# Fitting an antibody to a LytR/AlgR response regulator

A surface that mixes exposed aromatic rings, charged side chains and open backbone poses a chemical problem: a binder must cover the nonpolar parts without stranding polar groups that water would otherwise satisfy. Here that surface belongs to a LytR/AlgR family response regulator transcription factor from Cytophagales, and the binder is an antibody Fv. All structures and outcomes below come from a computational model, and none has been confirmed by experiment.

Target: MKVAIHPGTRNSYSEFQLQSVARHLNLPDIVLPFWGQRRKIPAYRITWLEGKGNYTVVHFSDGSEMIVSLTLKKLEGRLPSEIFVRPHKKSIINLLYLQEIRTGKSVSICLANGNEIEVSRRKTTQFMKLVVAFQQEFLPLTMPYAMA

Starting antibody: VH: EVQLVESGPALVKPTQTLTLTCSFSGFSLSTSDIIISWIRQPPGKALEWLALILFNPNFEYITYSSSLKTRLTISKDTSKSQVVLTMTNMDPVDTATYYCARIFLDPETGTIAFDLWGRGTLVTVSS VL: QPVLTQPPSASGTPGQRVTISCSGSSSFSRDSLMSWYQQVPGTAPKLLIYGNNQRASGVPDRFSGSKSATSASLAISGLQSEDEADYYCAAFDFGRGSQWVFGGGTKLTVL

Predicted complex (target, then binder):
């Protein structure tokens, strides 16, 4: 069974909507030791993080990626928990890019970029609670379809 | 002492696949992350990056030059202490000296650089 | 195509200070950590500077690096005849598929 996160709209927020979410949630910019770079990154630019042993690949909304020499465990504590969740030992996702939840024998999610991420069975209940809480807080911020 | 040595054919015909090997020594494969890159330089021209592979016994990460990625494959053979690059559909414009190099990474700052280079191997693509 | 631009040549006399520039688009080079390489003709490149301004082991103090917004510089003070070489800047660009970019190189002549 497929559950769309934003019924009646595409799971694609405008830059203005993303900035509004960041201001409302008081999200800090993220500073990580990216390979070859020194900059602050708005949290809404990161779509998901992929664990590779002692390294993590950080995926961005423009389709680019960067590497840090930190584990997902270490990164989890440096990311705003309002929008970043760890549904699996190898993945941290940004709820702003959650397009679809698929249920069946196991739970998986689909991000706006087409990636499918497994949700571990142990984490399913808490993950679903976080998604509901996020939608309740986030929908008013996006108001693109709130008033008819 | 840490060393990198490139090997491969000196001459390749157009359309053939080039296979290059970077043999490395002085690295601890069981305890060290290894990052090896290939760079080429046509005669009298600038350096051009091709690919890198980061690996340890449990995982690898690979990235390619965006302009050449459909022609390139990089892989490791840890039993032989080698990194292998293949490049398909060779053309005379691919004539170059091919280098393998190690990437130094400072995990605290994210600083990266090519800190060790092989001496290079010239590959000529002729008619 | 390269996004890092260097002058094709530079020159100086022994004892002079020479500066080689490396510039790129603001979106790429503002946040990039630059490295510099020396290549004596017929040899492999050698790392001089990493992290914009840190000298590699064994590199004399007369080599220095700096970076402002979109431009990096390699400076060689007290120029010597053995400094005659090609010099390349390089940076890692995540905005283009996580790839390295080299500058076009600068041929330094010591007169």

Numbering is sequential along each chain and follows no antibody convention. Each trial is compared with the reference, the best design so far, beginning with the starting antibody.

## Around the target's Trp35 and Tyr55

The first trial changes heavy-chain aspartate 33 to threonine and heavy-chain leucine 105 to tyrosine. Asp33, in CDR-H1, lies against the target's Tyr55 and hydrogen-bonds to it, while Leu105, in CDR-H3, rests on the target's Trp35. The pair is expected to weaken binding. The model cannot place the variant reliably. A lost hydrogen bond or crowding at the tryptophan could be responsible, and the reference stands.

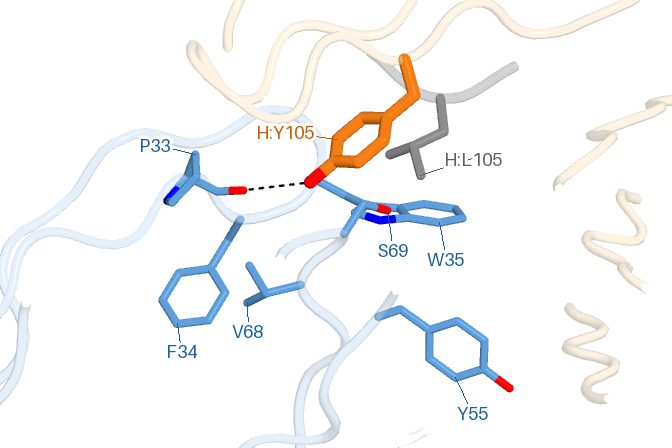
Heavy-chain leucine 105 to tyrosine near the target's Trp35 and Tyr55, with the old side chain gray, the new one orange and target residues blue. Here and below, any dashes link polar atoms that lie close in one sampled model; some don't hold up in repeat predictions, and the text doesn't count them.

Next comes heavy-chain isoleucine 112 to phenylalanine, at a CDR-H3 position touching the target's Trp35 and Gly36. The predicted grip on the target loosens, and the change is dropped. No dependable arrangement emerges, perhaps because the ring needs more room than this spot offers.

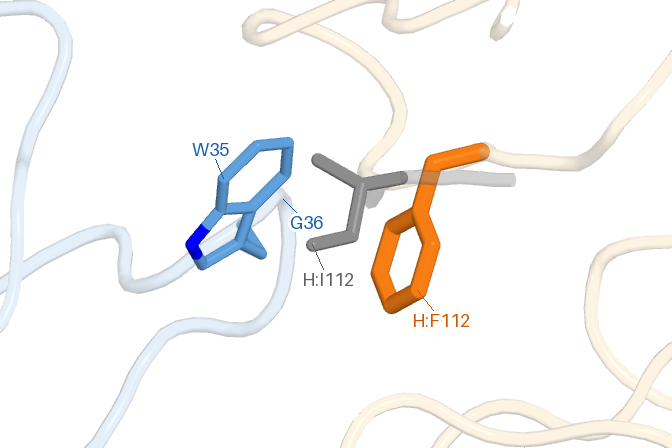
Heavy-chain isoleucine 112 to phenylalanine, beside the target's Trp35 and Gly36.

The third trial combines heavy-chain tyrosine 61 to leucine with light-chain phenylalanine 94 to aspartate. Tyr61, in CDR-H2, contacts the target's Ile67, and Phe94, in CDR-L3, contacts its Gln37 and Met66. Modelled binding improves, and both changes enter the reference. Leu61 meets the target's Trp35, while Asp94 keeps Met66 and hydrogen-bonds to the backbone of Ile67. A polar group may suit that backbone better than a ring does, though the credit cannot be divided between the changes.

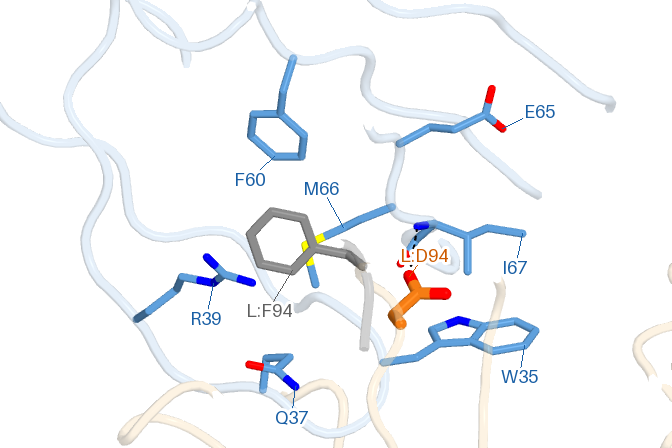
Light-chain phenylalanine 94 to aspartate, near the target's Gln37, Met66 and Ile67.

## The CDR-H3 tip and CDR-L3

Heavy-chain glycine 110 to isoleucine alters a residue whose backbone hydrogen-bonds to that of the target's Gly36. The change badly hurts predicted binding and is set aside. The model finds no trustworthy placement. With its present neighbors, the loop may be unable to fit a branched side chain and keep that bond.

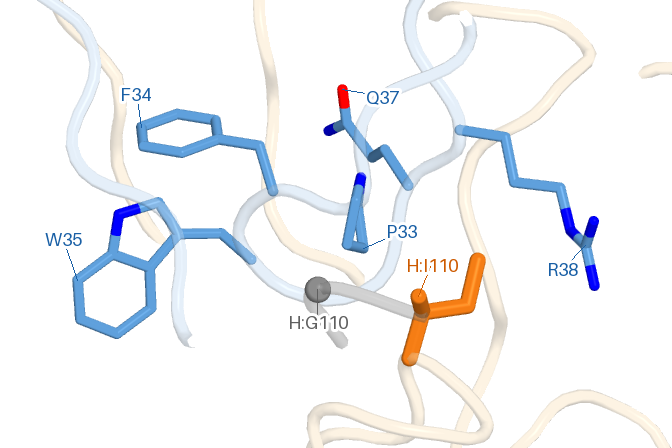
Heavy-chain glycine 110 to isoleucine, near the target's Pro33, Gln37 and Arg38.

The fifth trial pairs heavy-chain glutamate 108 to valine with light-chain glycine 95 to arginine. Glu108 forms a salt bridge with the target's Arg78, and Gly95 grazes its Glu65 and Met66. By the model's reckoning, the variant is a far weaker binder than the reference, so neither change stays. Its position on the target is uncertain. Valine cannot form the salt bridge and arginine adds bulk to a loop, and either could matter.

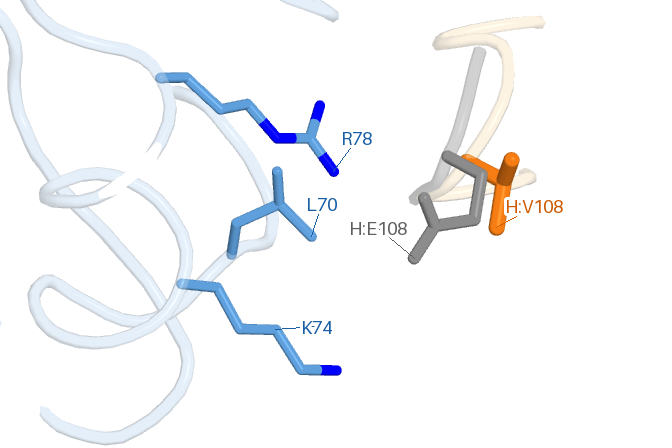
Heavy-chain glutamate 108 to valine, laid onto the earlier design's pose near the target's Leu70, Lys74 and Arg78.

Light-chain aspartate 94 to asparagine revisits the residue touching the target's Met66 and Ile67 backbone. This variant's computed binding is stronger than that of the reference, which it replaces. Asn94 keeps those contacts, settles against the target's Trp35 and hydrogen-bonds to its backbone too. The likely reason is that an amide both donates and accepts hydrogen bonds, whereas a carboxylate only accepts them and costs more to bury.

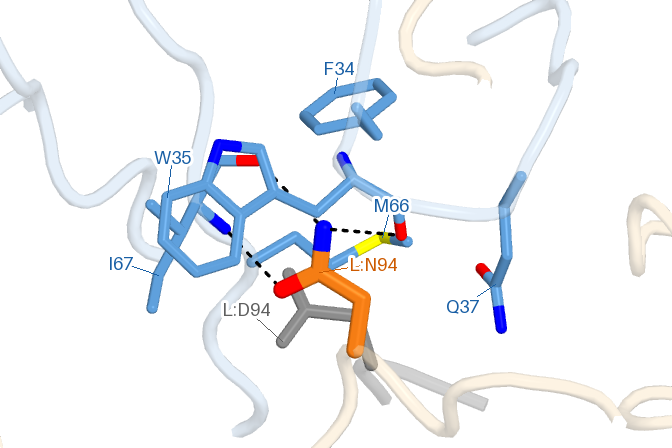
Light-chain aspartate 94 to asparagine, among the target's Trp35, Met66 and Ile67.

## Along the target's Pro33 to Arg38

The seventh trial makes four changes: heavy-chain leucine 61 to tyrosine, heavy-chain glycine 110 to isoleucine, light-chain serine 32 to arginine and light-chain phenylalanine 92 to valine. Leu61 and Phe92 lie against the target's Trp35, Gly110 bonds to its Gly36 backbone, and Ser32 brushes Gly36 and Gln37. The set is expected to improve binding and becomes the reference.

The antibody shifts on the target. Heavy-chain Ile110 keeps the backbone bond and covers the target's Pro33, Gln37 and Arg38, while heavy-chain Tyr61 meets its Val57 and Ile67. Light-chain Arg32 hydrogen-bonds to the target's Gln37, Val92 only skims Trp35, and Asp31 loses its backbone bond to Arg38. The isoleucine that fared badly alone is now accommodated, plausibly because of the shift, but no single change can claim the gain.

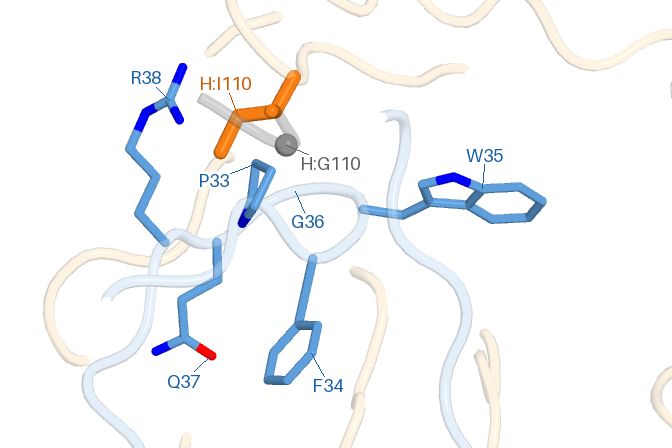
Heavy-chain glycine 110 to isoleucine, with the target's Pro33, Gly36, Gln37 and Arg38.

The antibody is then altered by heavy-chain isoleucine 110 to methionine, at the position covering the target's Pro33, Gln37 and Arg38. Its modelled grip loosens, so isoleucine stays. Met110 keeps the backbone bond but loses the target's Gln37, suggesting that a flexible, unbranched chain fills this space less well.

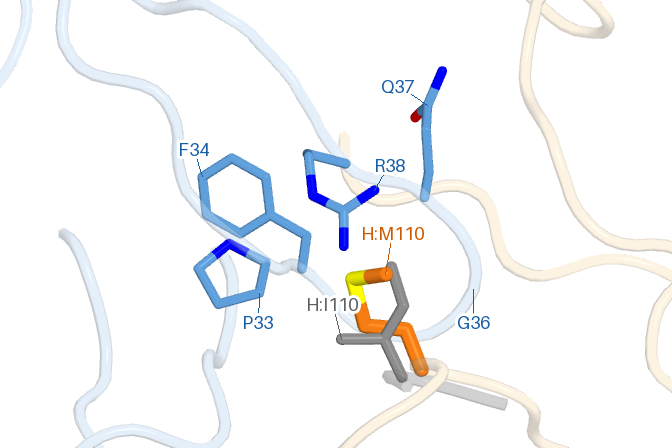
Heavy-chain isoleucine 110 to methionine, near the target's Pro33, Gln37 and Arg38.

## The heavy-chain face over Trp35 and Tyr55

The ninth trial joins heavy-chain leucine 54 to phenylalanine with heavy-chain leucine 105 to valine. Both leucines touch the target's Trp35, and Leu54, in CDR-H2, also touches its Tyr55. Predicted binding falls sharply, and the reference is unchanged. The new residues keep those partners, and Phe54 adds the target's Ile67. However, heavy-chain Leu52 parts from Trp35, heavy-chain Phe59 from Tyr55 and light-chain Asn94 from Phe34. Reshaping this cluster seems to unseat its neighbors.

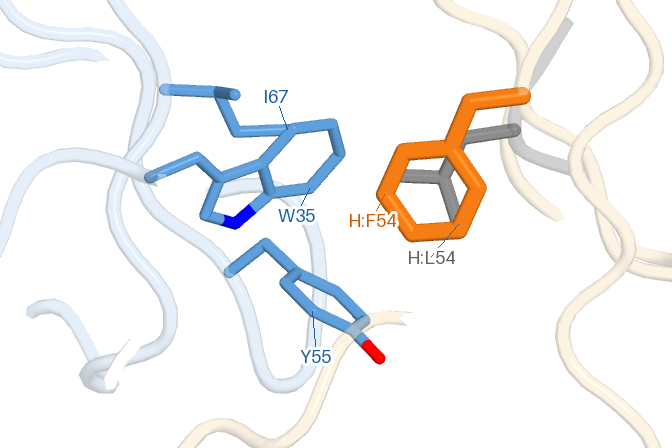
Heavy-chain leucine 54 to phenylalanine, with the target's Trp35, Tyr55 and Ile67.

Heavy-chain isoleucine 112 to valine trims a side chain resting on the target's Trp35. The change helps computed binding and is carried forward. Val112 still touches the tryptophan, although heavy-chain Leu52 no longer does, and light-chain Arg96 now reaches the target's Asp62 and hydrogen-bonds to its backbone. Together with the phenylalanine result, this suggests a tight space where less bulk lets the antibody settle.

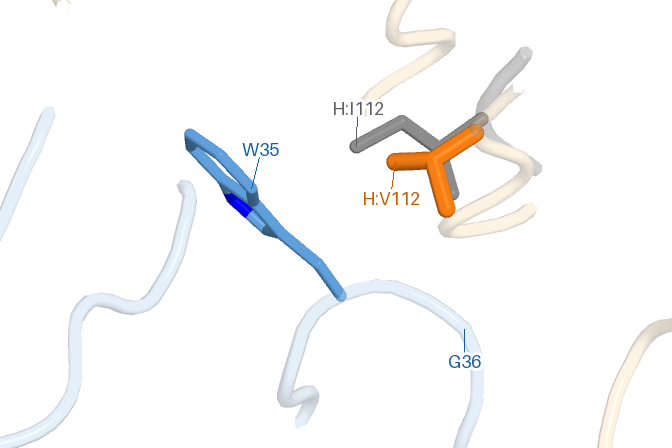
Heavy-chain isoleucine 112 to valine, beside the target's Trp35 and Gly36.

Heavy-chain leucine 54 to isoleucine moves the branch point of a side chain touching the target's Trp35 and Tyr55. The model rates this variant a weaker binder than the reference, and leucine remains. Ile54 adds the target's Ile67, and heavy-chain Tyr61 gains a hydrogen bond to Glu65. Yet the hydrogen bonds from heavy-chain Asp33 to Tyr55 and from the heavy-chain Glu60 backbone to Lys52 disappear, and light-chain Arg96 no longer nestles against Asp62. Shape appears to matter here even at constant size.

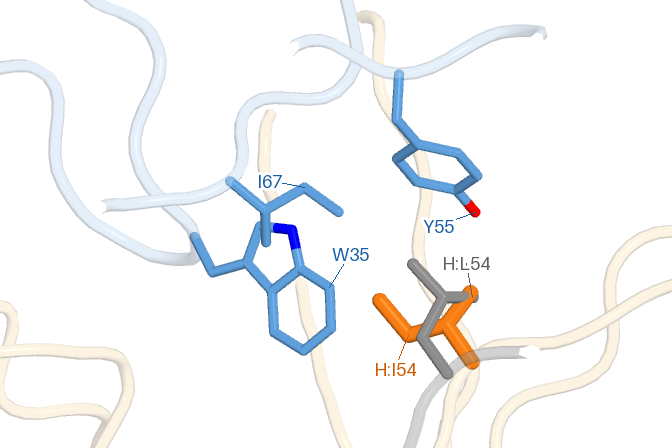
Heavy-chain leucine 54 to isoleucine, with the target's Trp35, Tyr55 and Ile67.

Heavy-chain phenylalanine 59 to serine removes a CDR-H2 ring lying against the target's Lys52 and Tyr55. Predicted binding is weaker than that of the reference, so the ring is kept. Ser59 touches only Lys52. Despite new contacts elsewhere, heavy-chain Asp33 loses its bond to Tyr55 and light-chain Arg96 its bond to Asp62. The ring probably helps to seat the target's tyrosine.

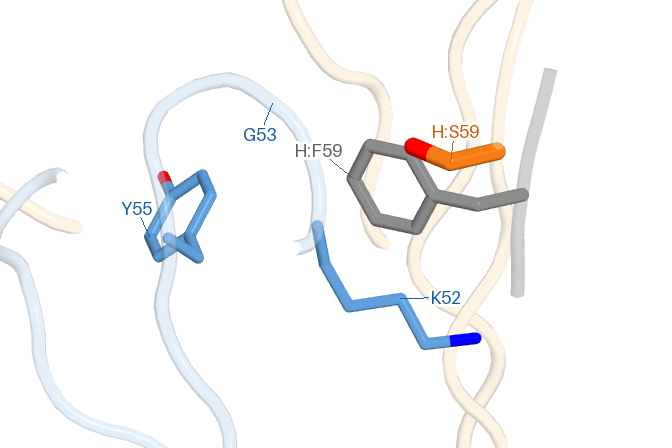
Heavy-chain phenylalanine 59 to serine, near the target's Lys52, Gly53 and Tyr55.

## CDR-H1 and the rim

Heavy-chain threonine 31 to serine affects a CDR-H1 residue with no consistent target contact. It is expected to leave binding about as it is, and the reference keeps threonine. Serine makes no lasting contact either, so the missing methyl group probably matters little.

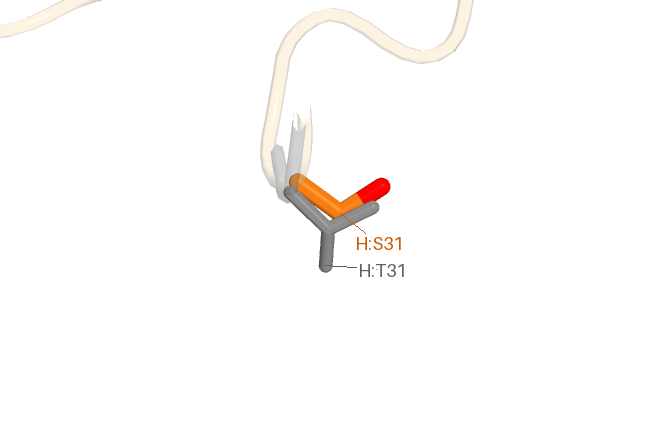
Heavy-chain threonine 31 to serine, with no target residue close enough to be drawn.

Another trial combines heavy-chain isoleucine 110 to valine with three light-chain changes: arginine 30 to leucine, aspartate 31 to glycine and glycine 95 to serine. Ile110 covers the target's Pro33, Gln37 and Arg38, and Arg30 has no regular partner. Asp31 skims the target's Gly36 and Gln37, and Gly95 its Arg39 and Met66. The computed grip loosens, and the set is discarded. Val110 keeps isoleucine's partners, the Leu30 backbone bonds to the target's Gln37, and Gly31 and Ser95 remain marginal. The heavy-chain Glu60 backbone loses the target's Lys52, but the contacts do not clearly explain the decline.

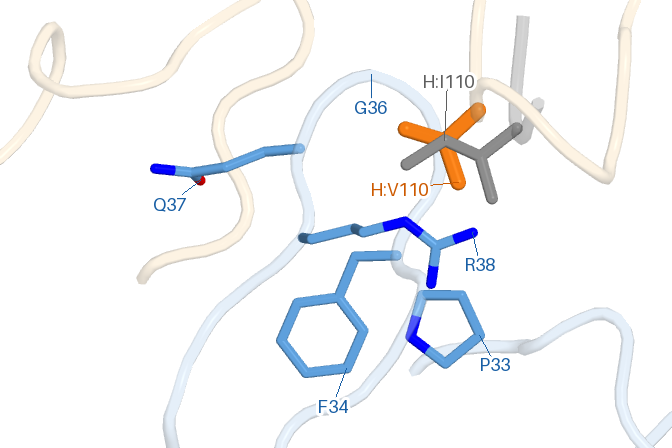
Heavy-chain isoleucine 110 to valine, near the target's Pro33, Gly36, Gln37 and Arg38.

## The whole interface

The best design is the one from the tenth trial. It differs from the start by heavy-chain Ile110 and Val112 and light-chain Arg32, Val92 and Asn94. It is predicted to bind far better than the start, with moderate confidence in the modelled interface.

Final antibody: VH: EVQLVESGPALVKPTQTLTLTCSFSGFSLSTSDIIISWIRQPPGKALEWLALILFNPNFEYITYSSSLKTRLTISKDTSKSQVVLTMTNMDPVDTATYYCARIFLDPETITVAFDLWGRGTLVTVSS VL: QPVLTQPPSASGTPGQRVTISCSGSSSFSRDRLMSWYQQVPGTAPKLLIYGNNQRASGVPDRFSGSKSATSASLAISGLQSEDEADYYCAAVDNGRGSQWVFGGGTKLTVL

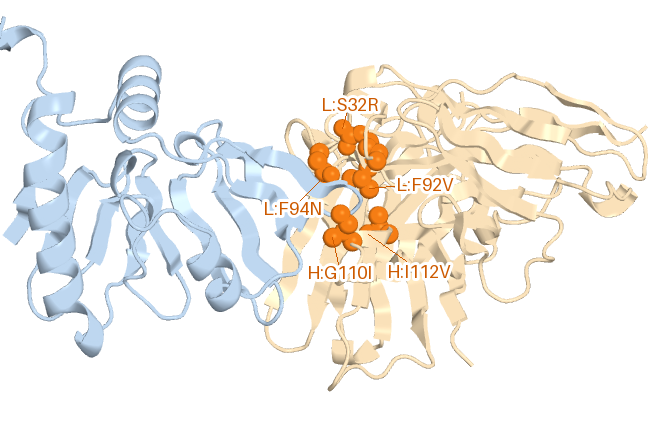
The final complex, with the target pale blue, the antibody pale orange and side chains that differ from the start as orange spheres.

The predictions favor surrounding the target's Trp35 with modest aliphatic side chains: heavy-chain Ile35, Leu54, Leu105 and Val112. For the target's Tyr55, they favor the ring of heavy-chain Phe59 and a hydrogen bond from heavy-chain Asp33. Beside the target's Trp35 backbone and Met66, they prefer a neutral amide at light-chain position 94.

The target's Gly36 is held through the backbones of light-chain Leu33 and heavy-chain Ile110, whose branched side chain is favored only in the company of other changes. Around this core, light-chain Arg32 meets the target's Gln37, light-chain Arg96 forms a salt bridge with Asp62, and heavy-chain Tyr61 covers Val57 and Ile67, though none is tested alone.

In the heavy chain, the predictions argue against a ring at 112, methionine at 110, isoleucine at 54 and serine at 59, and more generally against gaining new contacts at the expense of those around the target's Tyr55.